Q: The target is a predicted nuclear transport protein from Pentapetalae, or possibly one domain of it.

Target sequence: MEEQAEMVGRAFVDHYYHLFDTERASLSSLYQPTSMLSFEGQKIFGVDDITSKLNQLPFDQCKHLISTIDSQPSSPTGGIVVFVSGSLQLPGEEHHLRFSQMFHLIPTPQGSFFLQNDIFRLNYG

Starting minibinder: SPPEEIIRAMEEILENAPPDKKGAAKFMKYEVLNGIRMAEEAGLSEEELREALRKIRERVRAFKEKLANQ

Modelled complex:
């Protein structure tokens, strides 16, 4: 359980940010109609609105640099909470923006995972 | 056995995946492992279990084809 949550969490984080940084439109496959994103305090519901928000962000050609990943099982039924800290590098910028992000992964009946909750914060200081 | 065959197929896909797709393949492997565990724990009839495993095998095949077409 705990080892599985750690392994799944790390693999998910690597996959998520690779898609975000290289194929942002493909992030829609990770959300469901019940999903919720909090982006800097703005609450956005559902896969269509979430992916629209993410694709509109001024993060073209960004690179997420991950510092820490913490994963925990959220329930005995297979949910996983993942907390990420890191920095965001934008083209032409020498200093990086710090960020924190929490993901709550829920298994489908078939064993795949989707993002039920997603909370993103830039950490200004 | 069918679960072991599915796992072996996914591990082969991960081993042969291009570097930029290793992350996606690794995540898919853990999804497959979770799906097999859930099916085995669900108290399904033998027929229902075979159908659940067949669906997982099809997802693995579809994923392999997706990688090959990129």
């Amino acid at each position: 359980m705990e080892e599985q949550a750690e392994m799944v969490g790390r693999a998910f984080v690597d996959h998520y940010y690779h898609l975000f940084d290289t194929e942002r439109a493909s992030l829609s496959s990770l959300y469901q109609p019940t999903s919720m994103l909090s982006f800097e305090g703005q609450k956005i519901f559902g896969v269509d609105d979430i992916t629209s928000k993410l694709n509109q962000l001024p993060f073209d050609q960004c690179k997420h640099l991950i510092s820490t990943i913490d994963s925990q099982p959220s329930s005995p039924t297979g949910g996983i909470v993942v907390f990420v800290s890191g920095s965001l590098q934008l083209p032409g910028e020498e200093h990086h923006l710090r960020f924190s992000q929490m993901f709550h992964l829920i298994p489908t009946p078939q064993g795949s995972f989707f993002l039920q909750n997603d909370i993103f914060r830039l950490n200004y200081g | 056995s069918p679960p072991e065959e599915i796992i072996r197929a996914m591990e082969e896909i991960l081993e042969n995946a291009p570097p930029d797709k290793k992350g996606a393949a690794k995540f898919m492997k853990y999804e497959v492992l979770n799906g097999i565990r859930m099916a085995e724990e669900a108290g399904l009839s033998e027929e229902e279990l075979r159908e659940a495993l067949r669906k997982i095998r099809e997802r693995v095949r579809a994923f392999k084809e997706k990688l090959a077409n990129q």

A: All the structures and binding effects here come from computation, not laboratory measurement.

Q: The first trial is E31Q+G35A, in the binder's second helix. E31 packs on the target's S112 and hydrogen-bonds to its F113 backbone, while G35 grazes its Q110 and G111. Is complex formation favoured or disfavoured?

A: Strongly favoured, in the prediction, so this becomes the current lead. Both positions keep their contacts, while the target's A11 gains the binder's K26 and loses Y30. Glutamine may suit a backbone partner better than charged glutamate, and alanine may steady the helix, but neither mutation is tested alone.

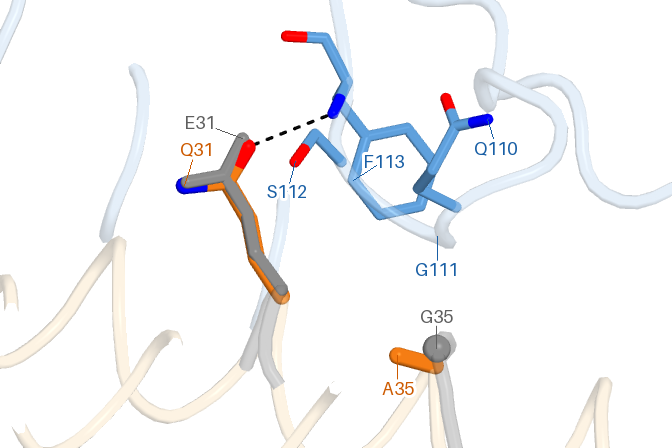
E31Q+G35A beside the target's Q110 to F113, with old side chains gray, new ones orange and target residues blue. Here and below, any dashes link polar atoms that lie close in one sampled model; a bond that most other predictions lack is treated as absent in the text.

Q: Next is Y30F+R59W. Y30 rests on the target's M7 and V8. R59, in the third helix, packs on the target's Q110 and hydrogen-bonds to its backbone and to S112. Is predicted binding better, worse or the same?

A: Far worse than for the current lead, with no reliable placement on the target. Losing the tyrosine hydroxyl could matter, as could replacing arginine's flexible hydrogen-bonding arm with a bulky ring.

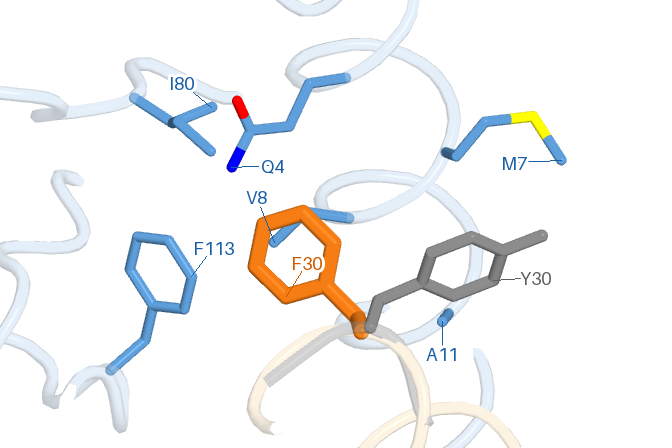
Y30F laid onto the earlier pose, near the target's M7, V8 and A11.

Q: A35 only brushes the target's Q110 and G111. What would you expect A35N to do to binding strength?

A: Probably weaken it greatly. N35 hydrogen-bonds to both residues' backbones and packs on G111, but the binder's M38 loses the target's P109, and R59 loses Q110. The larger side chain seems to displace the binder's other contacts with this loop, so new hydrogen bonds need not mean a net gain.

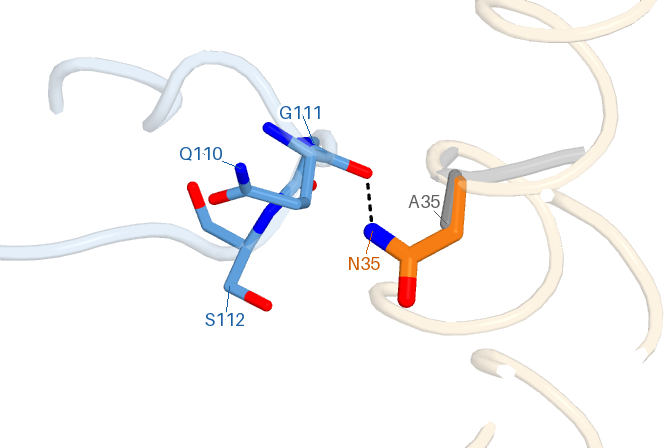
A35N with the target's Q110, G111 and S112.

Q: Q31 touches the target's S112 and F113 backbone, and A35 lies beside its Q110 and G111. Does Q31K+A35V weaken or strengthen binding?

A: It weakens predicted binding sharply, leaving no dependable pose. Lysine cannot both donate and accept hydrogen bonds as glutamine does, and branched valine may crowd the loop. Either could be responsible.

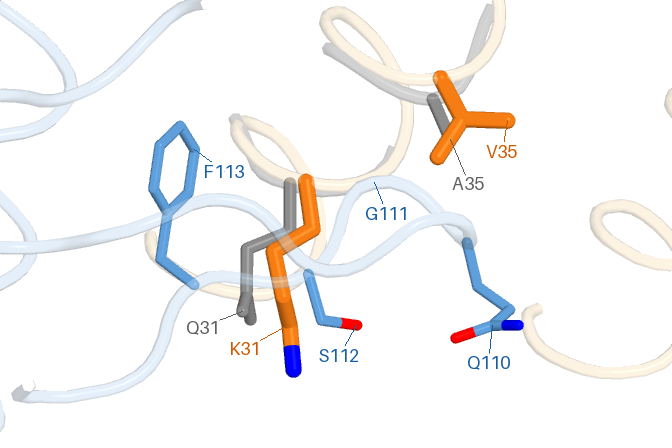
Q31K+A35V laid onto the earlier pose, beside the target's Q110 to F113.

Q: Y30 lies against M7 and V8 on a target helix. How does Y30R compare with the current lead in affinity?

A: It is predicted to fall far short, and no convincing complex emerges. These target residues are hydrophobic, so a charged arginine is probably a poor substitute for the broad aromatic ring.

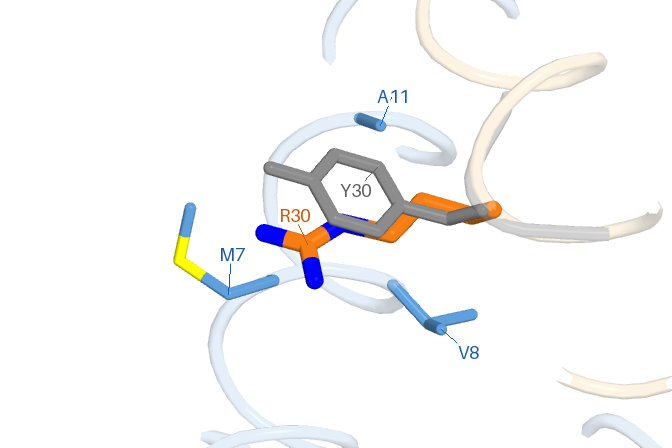
Y30R laid onto the earlier pose, near the target's M7, V8 and A11.

Q: The binder's M28, in the second helix, has no lasting contact with the target. Does M28E favour or disfavour the complex?

A: The prediction favours it, and M28E joins the current lead. E28 makes no lasting contact either, and R59 stops packing on the target's Q110, so the contacts do not explain the gain. An effect on the binder's own helix or charge is possible.

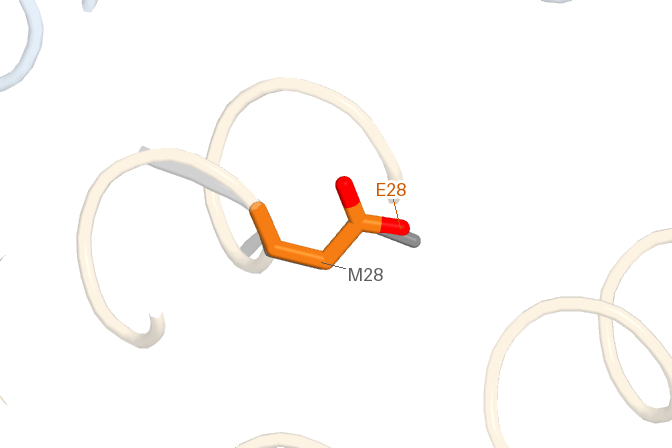
M28E, with no target residue close enough to be drawn.

Q: K21 makes no steady target contact, and M38 packs on the target's P109. Is K21H+M38Y better, worse or the same for binding?

A: About the same in the prediction, and neither mutation is kept. H21 grazes the target's H18, and Y38 spreads over its P107, P109 and G111. The binder's D20, A24 and F27 gain packing on H18, H15 and F113, respectively. However, N34 loses its hydrogen bond to the target's Q4, and R59 its bond to the Q110 backbone, which may cancel the benefit.

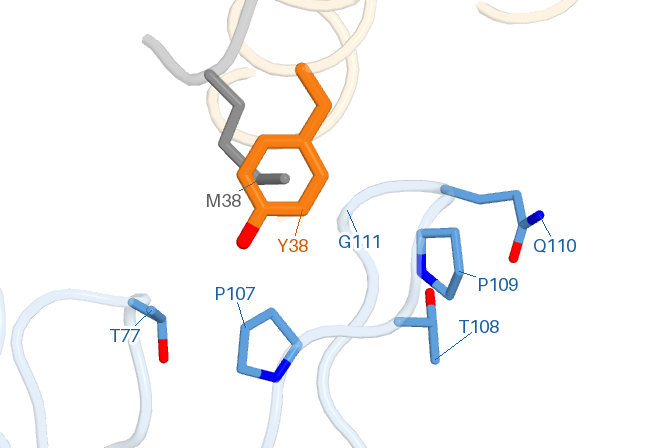
M38Y beside the target's P107 to G111.

Q: A24 skims the target's H15, while F27 packs on its A11, F12 and H15. What should A24S+F27V do to binding?

A: Probably weaken it severely, as the modelled binder finds no settled position. Valine is likely too short to cover the patch that phenylalanine fills, though serine may also contribute by making the helix less stable.

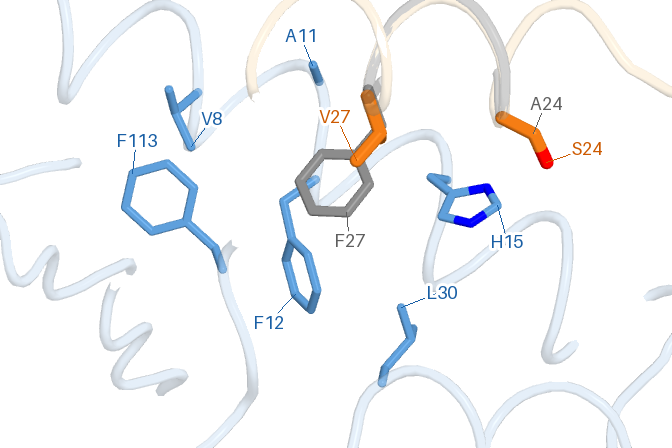
A24S+F27V laid onto the earlier pose, near the target's A11, F12 and H15.

Q: K26 packs on the target's A11, and Q31 meets its S112 and F113 backbone. Does K26I+Q31T weaken or strengthen binding?

A: It is predicted to weaken it greatly, with no trustworthy pose. Threonine may not reach the backbone that glutamine bonds to. Both replacements also branch close to the main chain, which can strain a helix.

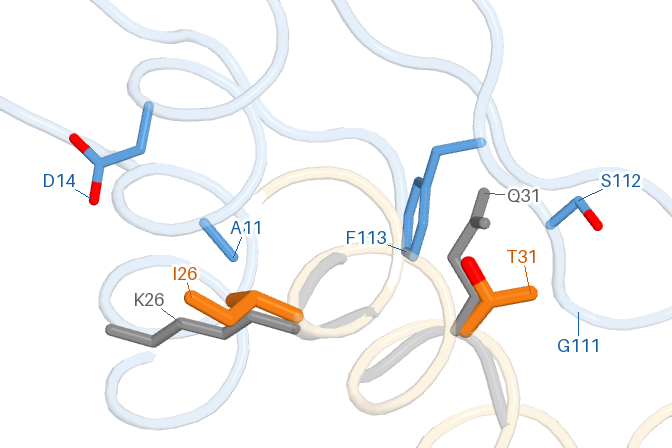
K26I+Q31T laid onto the earlier pose, near the target's A11, S112 and F113.

Q: N34 hydrogen-bonds to the target's Q4 and G111 backbone and packs on its F113. R59 bonds to the target's Q110 backbone and S112. How does N34W+R59H compare in affinity?

A: Its expected affinity is far below the current lead's, and its placement is unresolved. Tryptophan is unlikely to reproduce asparagine's compact bridge, and histidine lacks arginine's reach. Their separate costs are unknown.

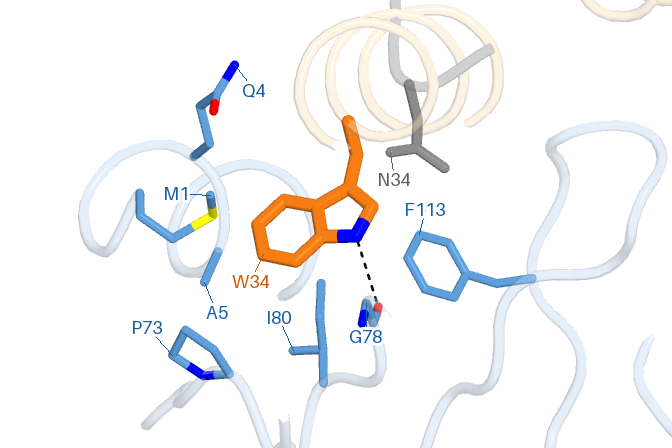
N34W with nearby target residues, including Q4, I80 and F113.

Q: G23, early in the second helix, just grazes the target's H15, and K26 rests on its A11. Is the complex favoured or disfavoured by G23P+K26R?

A: Favoured, by the prediction, and both mutations enter the current lead. P23 packs on the target's D14, H15 and H18, while R26 only brushes A11. Proline adds a compact, rigid surface and is often tolerated near a helix's start. That is a plausible explanation, although K26R may share the credit.

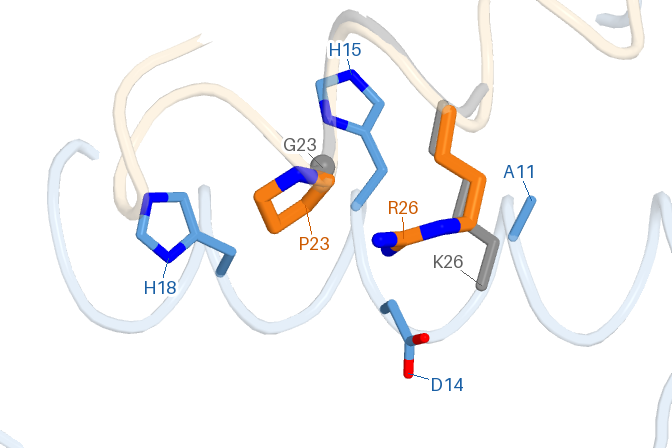
G23P+K26R with the target's A11, D14, H15 and H18.

Q: P19 has no steady target contact, and P23 sits against the target's D14, H15 and H18. Is P19E+P23L better, worse or the same?

A: Predicted binding is far worse, without a credible pose. Removing both prolines may loosen the start of the helix, or leucine may fit poorly against the target.

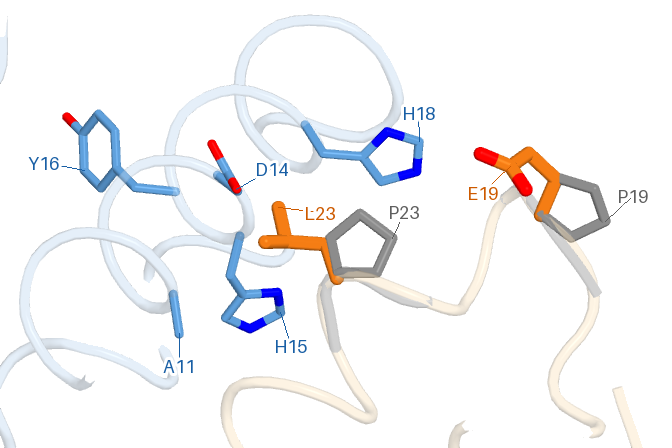
P19E+P23L laid onto the earlier pose, near the target's D14, H15 and H18.

Q: What would you expect from P23L alone, replacing the ring that meets the target's D14, H15 and H18?

A: Probably much weaker binding, again with no clear placement. P23L is therefore enough for a large loss without P19E. Since glycine also allows a modelled complex, leucine's bulk is a likelier problem than the loss of rigidity alone.

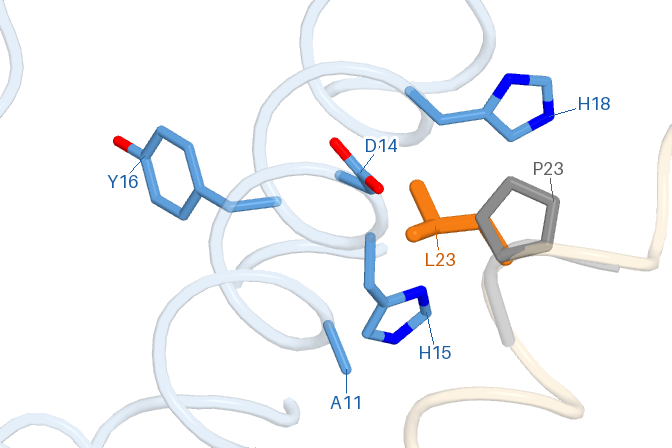
P23L laid onto the earlier pose, near the target's D14, H15 and H18.

Q: R37 lightly touches the target's Q4, and M38 packs on its P109. Does R37P+M38L weaken or strengthen binding?

A: It weakens predicted binding, so the current lead stays. P37 has no steady contact, and L38 merely skims the target's T108, P109 and G111. Proline this far into the helix may distort it, and leucine may reach the loop less well than methionine.

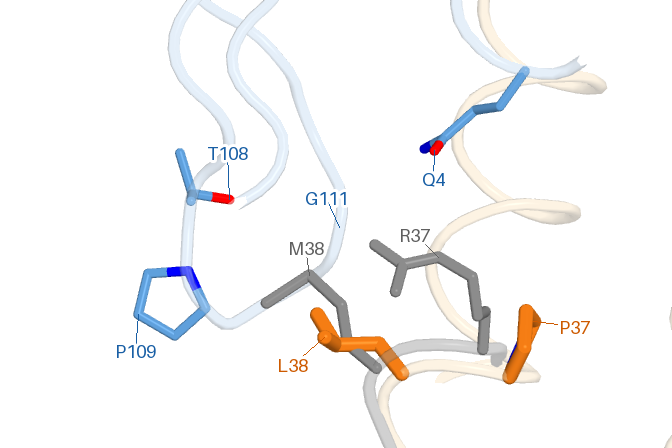
R37P+M38L with the target's Q4, T108, P109 and G111.

Q: The backbone of D20 hydrogen-bonds to the target's H18, and F27 covers its A11, F12 and H15. How does D20S+F27H compare in affinity?

A: It falls far short in the prediction, with no well-defined complex. Histidine keeps a ring but is more polar, which may suit this largely hydrophobic patch poorly. Serine could keep a backbone bond, though a cost from losing aspartate cannot be excluded.

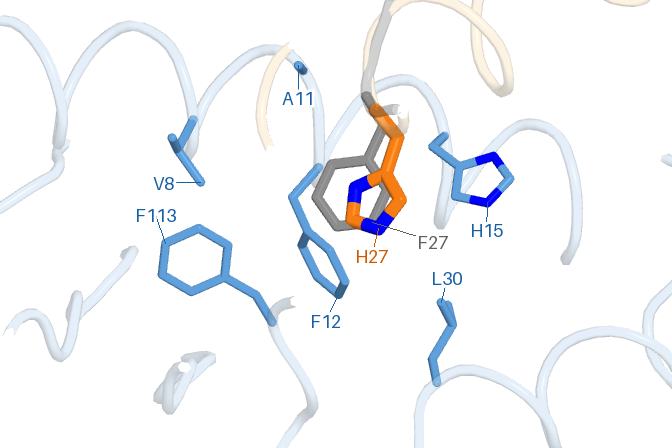
F27H laid onto the earlier pose, near the target's A11, F12 and H15.

Q: R37 has only its glancing contact with the target's Q4. Does R37A favour or disfavour the complex?

A: Neither. Predicted binding is about unchanged, and the mutation is not kept. A37 makes no steady contact, so the arginine appears dispensable. This suggests that the loss with R37P+M38L comes from proline, leucine or both, rather than from removing arginine.

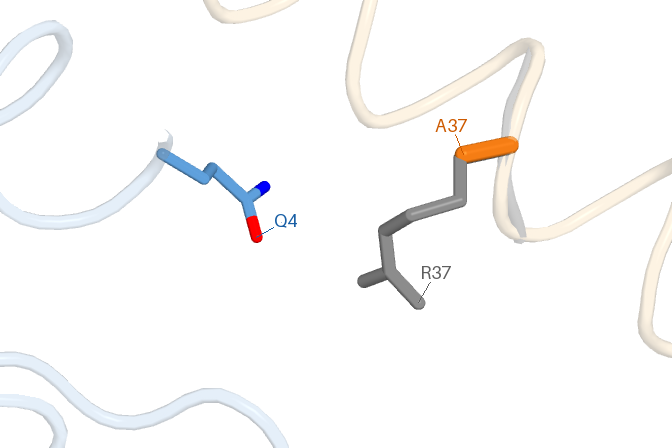
R37A with the target's Q4.

Q: Q31 engages the target's S112 and F113 backbone, and M38 its P109. Is Q31Y+M38S better, worse or the same?

A: Far worse, computationally, and no pose is reliable. Tyrosine may be too large to lie against the target's strand, while serine offers little surface for packing on P109.

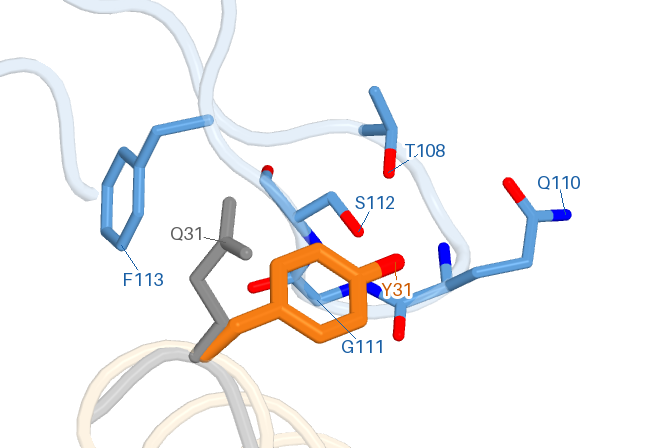
Q31Y laid onto the earlier pose, near the target's G111, S112 and F113.

Q: In the current lead, Y30 packs on the target's M7. What should Y30P do to binding strength?

A: Probably reduce it drastically, as the binder has no convincing modelled position. Proline removes the aromatic surface, as arginine does, and in mid-helix it probably also disturbs the backbone carrying F27, Q31 and N34.

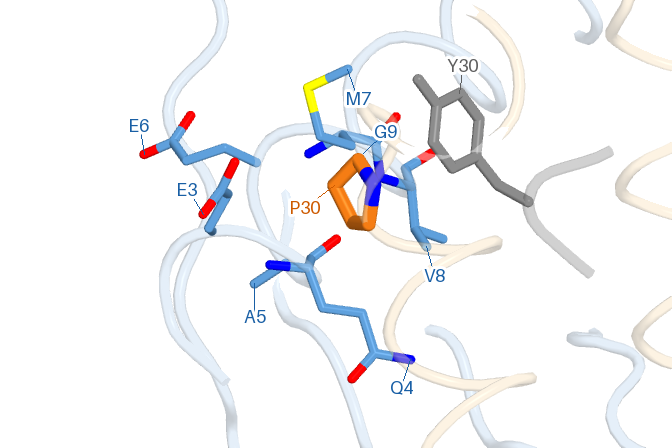
Y30P laid onto the earlier pose, beside the target's E3 to G9.

Q: D20 bonds through its backbone to the target's H18, while Q31 packs on S112 and bonds to the F113 backbone. Does D20K+Q31H weaken or strengthen binding?

A: It weakens predicted binding greatly. Yet both positions keep those contacts, and H31 adds a hydrogen bond to S112 and packing on F113. The binder's Y30 and N34 also gain packing on the target's V8 and G111, respectively. The contacts do not explain the loss, though placing a positive charge near a helix's start may be unfavourable.

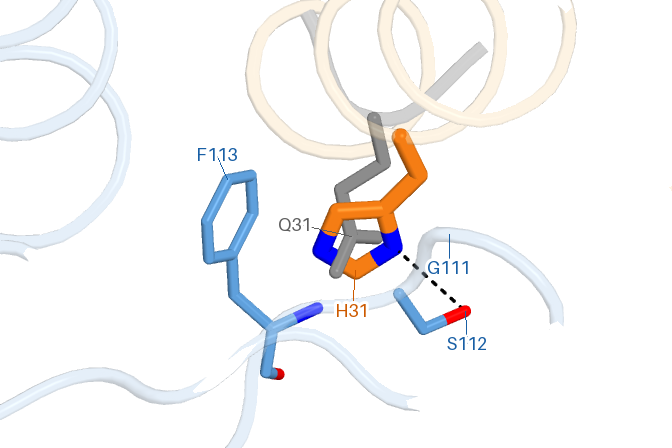
Q31H with the target's G111, S112 and F113.

Q: Which design comes out best overall?

A: The one carrying G23P+K26R+M28E+E31Q+G35A. It is predicted to bind far better than the starting design, and its modelled interface is well defined.

Final sequence: SPPEEIIRAMEEILENAPPDKKPAARFEKYQVLNAIRMAEEAGLSEEELREALRKIRERVRAFKEKLANQ

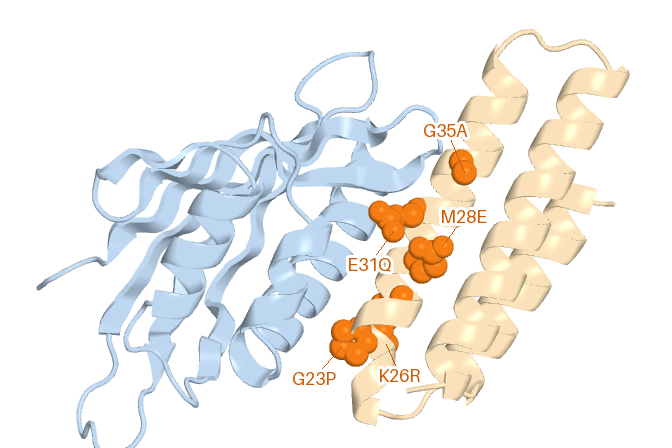
The final complex, with the target pale blue, the binder pale orange and side chains that differ from the start as orange spheres.

Q: What does this target want from a binder?

A: Against the target's helical face, the predictions favour compact proline at binder position 23, meeting D14, H15 and H18, with the backbone of 20 also bonding to H18. They favour aromatic rings further along: phenylalanine at 27 on the target's A11, F12 and H15, and tyrosine at 30 on its M7.

Along the target's P109 to F113, they favour hydrogen-bonding side chains that reach the backbone: glutamine at 31 for F113, asparagine at 34 for G111 as well as Q4, and arginine at 59 for Q110 as well as S112. Small alanine suits 35, and methionine at 38 packs on P109, where tyrosine appears tolerable. Glutamate at 28 helps without steady contact, and 37 can do without arginine.

The predictions argue most directly against leucine at 23, arginine or proline at 30, and asparagine at 35. Replacements at 20, 27, 31, 34 and 59 in the current lead also fare badly, but only in pairs, so their individual costs remain uncertain. Extra contacts alone do not assure better predicted binding, especially when they displace existing hydrogen bonds.